# Exploring a minibinder for a VOC family protein

The target is a VOC family protein from Gammaproteobacteria.

Target sequence: MKISTYLFFEDQSRAALTFYQQVLGGELEAMMTFADVPESEGLDVPPAYRDRIMHGCLRLENHLLMASDSMPGQPYEGIRGCSITLSPDSMADGERLFAALAEGGRVEMPLAQTFWALRFGSLVDRFGVSWMINCETP

Starting binder: GVSKKTKKKYKKLKKKYKKLPYSDKVNLTRQIMAAISEEYPDKLSNYEEDEEVLKLVLNVMERFLKALEQ

Computed backbone of the complex, before any changes:
Amino acid sequence: MKISTYLFFEDQSRAALTFYQQVLGGELEAMMTFADVPESEGLDVPPAYRDRIMHGCLRLENHLLMASDSMPGQPYEGIRGCSITLSPDSMADGERLFAALAEGGRVEMPLAQTFWALRFGSLVDRFGVSWMINCETP
Amino acid sequence: GVSKKTKKKYKKLKKKYKKLPYSDKVNLTRQIMAAISEEYPDKLSNYEEDEEVLKLVLNVMERFLKALEQ
């Protein structure tokens, strides 16, 4: 059994997944636009939305991070009620990841030692995705 | 190659797909692409040509359509 994450953005899936690849590494295995979907699927895509992402996929070592963009008539309510937790292999990696993800976003809980972790912090990135860094390894 | 049985089932489910409301079409397509990304990442643009990949797609379509009946 596997768990994967599927994020929904209004129109920023390409930018977000590209940013996550730069920070986290991994491989962009898909970046399909609505225009790329085979005509046999019967989607009637307005011209202004043809370049929006129908399906994007970033393969990480132990996870798939997927995303897609909204279509006309689909209200976008943002990303709520969830957070992605990274458990880095070292405090140095935790500090690097936290700083990189926080750039252009906001820090909710500064990265610092807690009673349960050598480093813990939380942030919302520039795309509205919530992250936590929890490092328990020196 | 895709078998006759699998092609017939696919055509039947595609007819149901085409009658779905727009938001359901998008949601089902996303679930299909997610399943292909997990199991057959190199088949996203040609899944209709592979028996095993198309069987996965049919499974996703059937479960989605059944869930809409609730």

All structures and binding outcomes here come from computed models of the complex, not from measurements.

## V26->Y/R30->V

In the starting binder, our first parent, V26 on helix 2 only grazes the target. Nearby R30 lies against target F8 and hydrogen-bonds to S68 and the D69 backbone. Is V26->Y/R30->V likely to improve, impair or maintain binding?

Predicted binding improves greatly, and this mutant becomes the parent. Y26 meets target F34, M54 and M71 and takes over the bond to D69, while V30 nestles against Y6, F8 and M54. The pair probably suits this largely hydrophobic patch better.

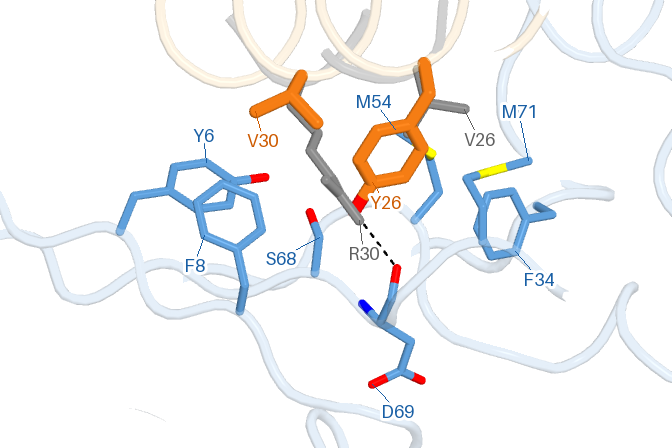
V26->Y/R30->V near target Y6, F8, F34, M54 and D69, with old side chains gray, new ones orange and target residues blue. Here and below, any dashes link polar atoms that lie close in one sampled model; a bond that most other predictions lack is treated as absent in the text.

## Y22->Q

Y22, on helix 2, rests on target L43 and M71. Is Y22->Q an upgrade over the parent?

Yes, in the prediction, and it is carried forward. Q22 still touches L43 and hydrogen-bonds to the target backbone at G42 and D44. An amide seems to suit this exposed backbone better than a ring.

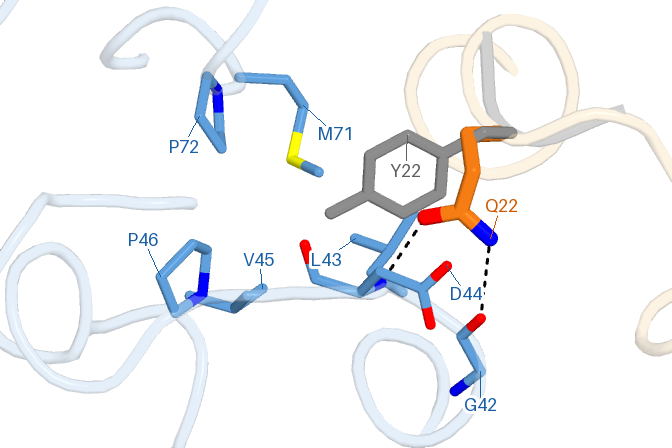
Y22->Q beside target G42, L43, D44 and M71.

## M33->S/S37->Y

On helix 2, M33 contacts target M32, V37 and H55, and S37 hydrogen-bonds to H55 and, through its backbone, R59. True or false: M33->S/S37->Y binds less well than the parent?

True: it is predicted to do far worse, with no reliable placement on the target. Lost packing at 33, crowding at 37, or both could be responsible.

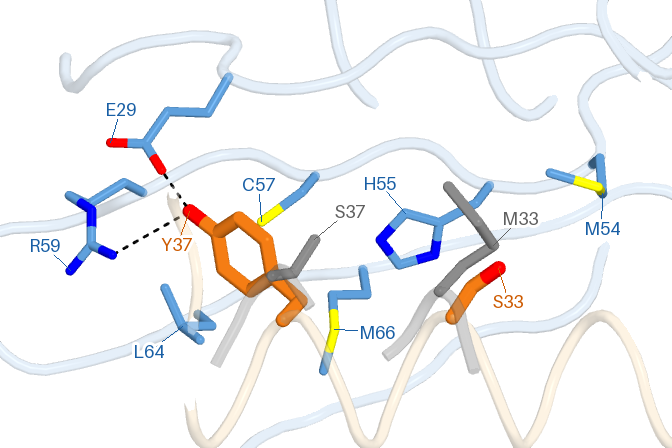
M33->S/S37->Y with target H55, C57 and R59.

## S45->T

S45, in a binder loop, just brushes target M32. How does S45->T alter recognition?

Modelled recognition is about unchanged, so the parent stays. T45 is equally peripheral, which probably leaves its extra methyl little to do.

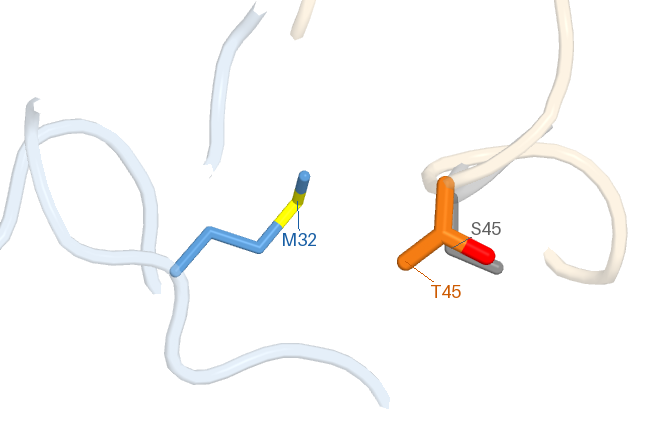
S45->T near target M32.

## Y10->F

Y10, on helix 1, hydrogen-bonds to target E39. Does Y10->F improve, impair or maintain binding?

It likely maintains it, and is not kept. F10 has no lasting target contact, while binder Y17 shifts from target E39 to E41. The hydroxyl appears dispensable.

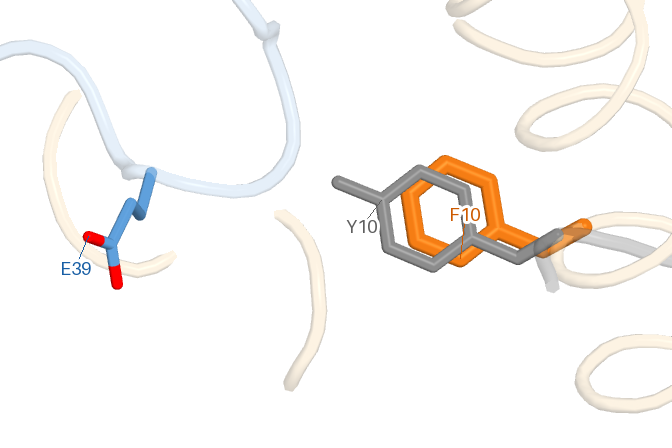
Y10->F near target E39.

## M33->Y/V53->A

M33 sits against target M32, V37 and H55, whereas V53, on helix 3, makes no regular contact. Is M33->Y/V53->A an upgrade?

Yes, predicted binding is better, and both replacements enter the parent. Y33 keeps methionine's partners and adds hydrogen bonds to target E39 and, through its backbone, H55. A53 stays off the interface. Tyrosine is the likelier cause, though it is not tested alone.

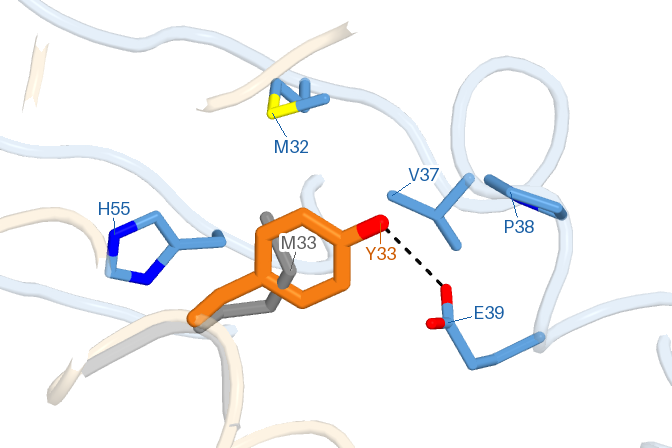
M33->Y amid target M32, V37, E39 and H55.

## T29->I/E51->D

T29, on helix 2, touches target E39 and M54; E51, on helix 3, has no steady partner. True or false: T29->I/E51->D binds less well?

False; it is expected to bind about as well, and the parent stands. I29 retains only M54, and D51 remains unengaged. Binder K14 gains a salt bridge to target E41 while K25 loses its contacts, so the changes may cancel.

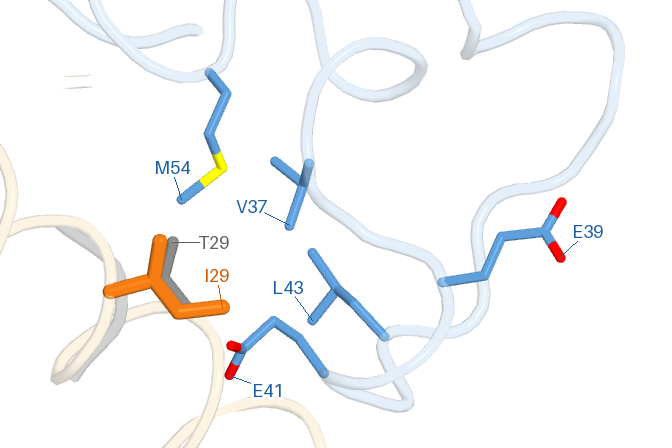
T29->I near target E39, L43 and M54.

## N27->D/T29->I

N27, on helix 2, lacks a steady contact, unlike T29 with target E39 and M54. How does N27->D/T29->I alter recognition?

Computed recognition hardly changes, and neither replacement is kept. D27 finds no partner. I29 adds target L43, apparently to little benefit.

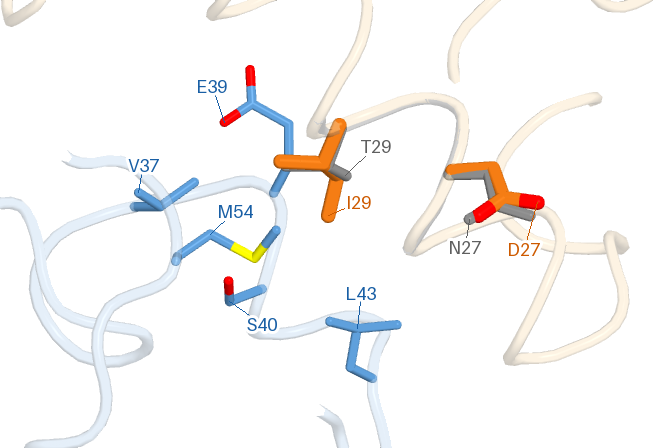
N27->D/T29->I near target E39, L43 and M54.

## T29->I/S45->T

T29 leans on target E39 and M54, and S45 skims M32. Does T29->I/S45->T improve, impair or maintain binding?

It likely maintains it, leaving the parent in place. I29 touches target L43 and M54, and T45 stays marginal. Since S45->T alone is neutral, position 29 seems to accept either branched side chain.

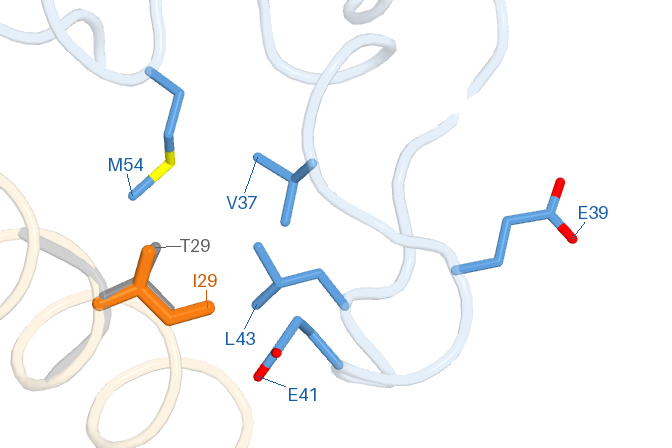
T29->I beside target E39, L43 and M54.

## S37->T/E38->Q

S37 bonds to target H55 and R59. Its helix 2 neighbour E38 hydrogen-bonds to target S4 and rests on L64. Is S37->T/E38->Q an upgrade?

No, it is a large predicted downgrade and is dropped. T37 keeps serine's bonds and adds contact with target C57 and M66, but Q38 loses the S4 bond. Binder Y33, A34 and L44 also lose contacts. The added methyl may displace the helix, or the carboxylate may be needed.

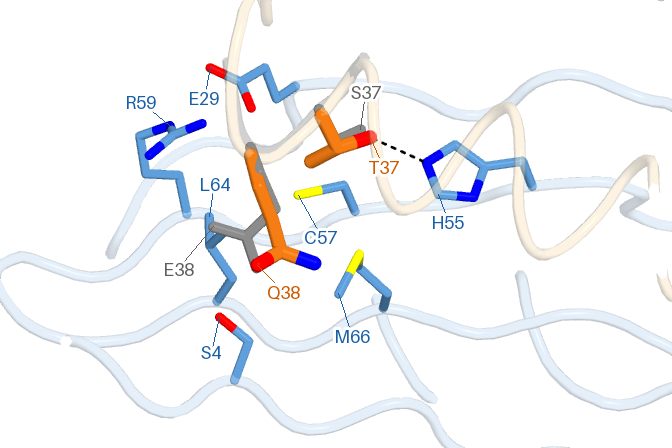
S37->T/E38->Q near target S4, H55, C57, L64 and M66.

## V30->A/Y33->W

V30 sits on target Y6, F8 and M54, while Y33 spans M32, V37 and H55 and bonds to E39. True or false: V30->A/Y33->W binds less well?

True, far less well in the model, so the parent remains. A30 scarcely reaches the target. W33 gains target M54 but loses E39, and binder Y26 loses its bond to D69. The larger ring apparently cannot offset these losses.

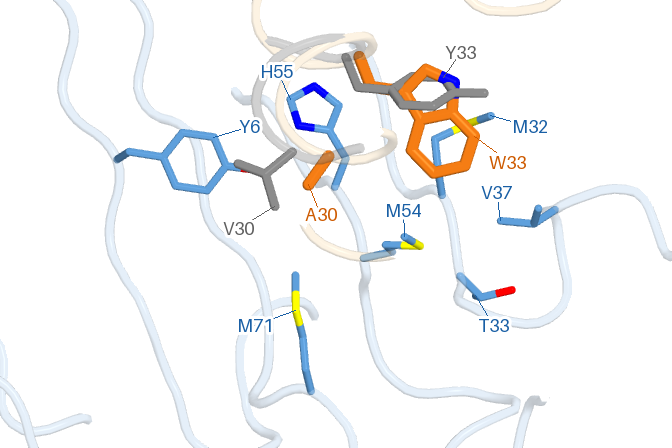
V30->A/Y33->W near target Y6, M32, M54 and H55.

## Y17->F/Y26->V

Y17, on helix 1, bonds to the target's E39 backbone. Y26 contacts target F34, M54 and M71 and bonds to the D69 backbone. How does Y17->F/Y26->V alter recognition?

Predicted recognition worsens sharply, and the mutant is discarded. Both hydrogen bonds vanish, and V26 trades target M54 for L43. Together with the first mutant, this suggests that Y26 matters, although F17 may share the blame.

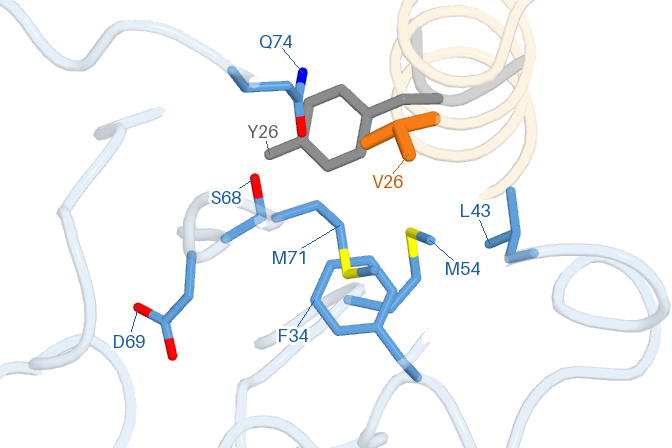
Y26->V near target F34, M54, D69 and M71.

## K25->E/E38->Y

K25, on helix 2, bonds to the target's G42 backbone and touches L43; E38 engages target S4 and L64. Does K25->E/E38->Y improve, impair or maintain binding?

It likely impairs it severely, and is not adopted. E25 keeps only L43, and Y38 lies on target L64 and M66 without bonding to S4. Lost hydrogen bonds, and a new negative charge near an acidic stretch of the target, are plausible causes.

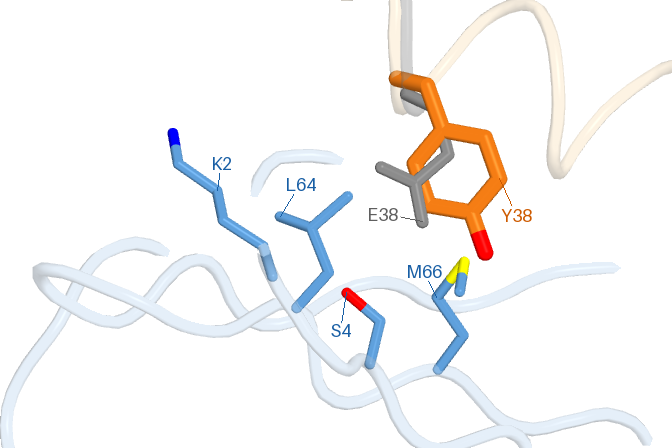
E38->Y near target K2, S4, L64 and M66.

## Y33->E

Y33 lies against target M32, V37 and H55 and bonds to E39. Is Y33->E an upgrade?

No, it is a steep predicted downgrade, with no dependable binding pose, so Y33 stays. Glutamate probably fails by putting a charge against hydrophobic residues and close to target E39.

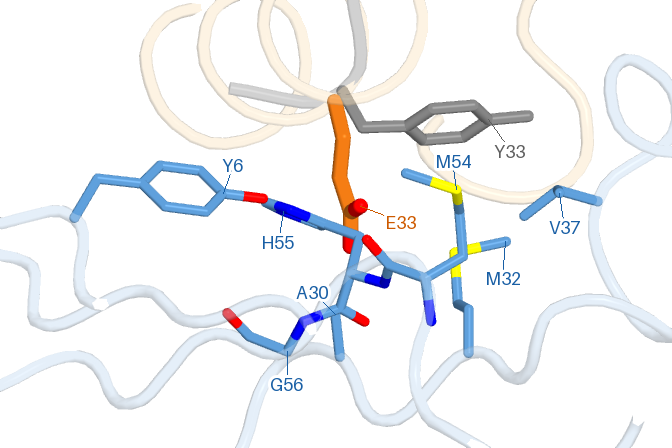
Y33->E laid onto the parent's pose, near target M32, V37, M54 and H55.

## Q22->E/Y47->L

Q22 bonds to the target's G42 and D44 backbone, and Y47, in a binder loop, bonds to target E39. True or false: Q22->E/Y47->L binds less well?

True; modelled binding is much poorer, and the parent is retained. E22 touches only target L43, and L47 barely reaches E39. Neither side chain can donate a hydrogen bond, which may explain the decline.

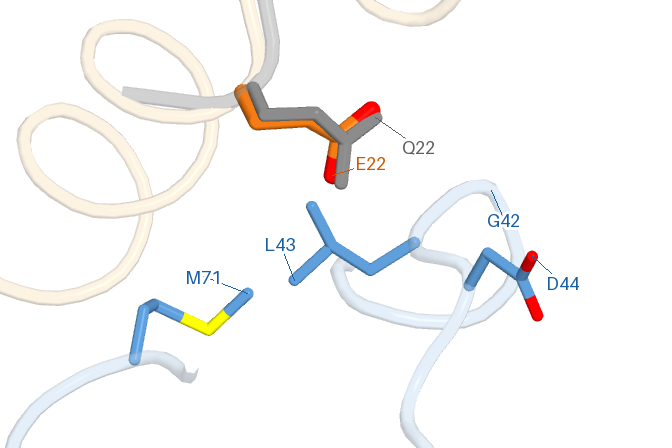
Q22->E beside target G42, L43 and D44.

## V30->I/Y33->S

V30 contacts target Y6, F8 and M54, and Y33 covers M32, V37, E39 and H55. How does V30->I/Y33->S alter recognition?

Predicted recognition worsens, and the mutant is set aside. I30 loses target M54, and S33 keeps only H55, probably being too small for the site.

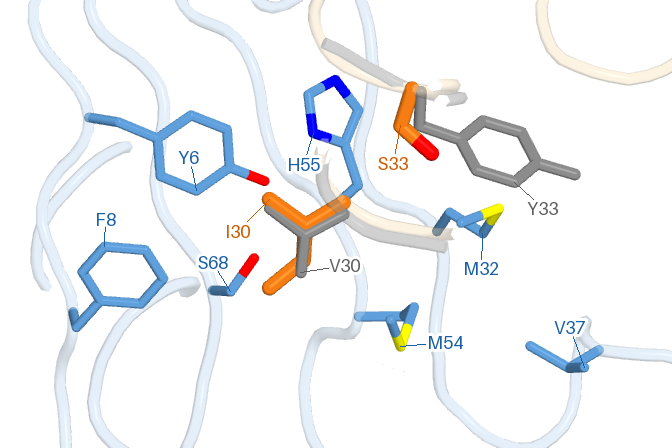
V30->I/Y33->S near target Y6, F8, M54 and H55.

## What this target wants

The best design carries Y22->Q/V26->Y/R30->V/M33->Y/V53->A and is predicted to bind far better than the starting binder.

Final binder: GVSKKTKKKYKKLKKKYKKLPQSDKYNLTVQIYAAISEEYPDKLSNYEEDEEALKLVLNVMERFLKALEQ

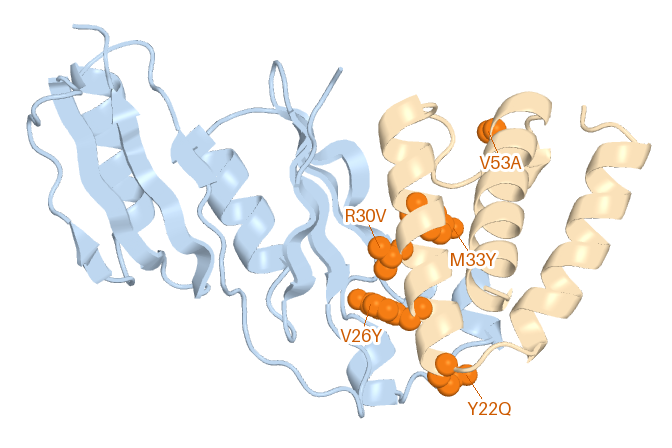
The final complex, with the target pale blue, the binder pale orange and side chains that differ from the start as orange spheres.

The predictions favor an interface carried by binder helix 2. At its centre, they favor tyrosine at 26 and valine at 30 against the target's aromatic and methionine patch, and tyrosine at 33 to cover target M32 and V37 while reaching E39. At one end, they favor hydrogen-bond donors, Q22 and K25, facing the target backbone around G42. At the other, they favor small S37 beside target H55 and E38 bonded to S4. Many of these preferences rest on paired replacements.

Binder positions 10, 29 and 45 tolerate the modest changes tried. The models argue against shrinking 26, 30 or 33, enlarging 37, giving up the carboxylate at 38, or placing glutamate at 22, 25 or 33, near the target's acidic stretch from E39 to D44.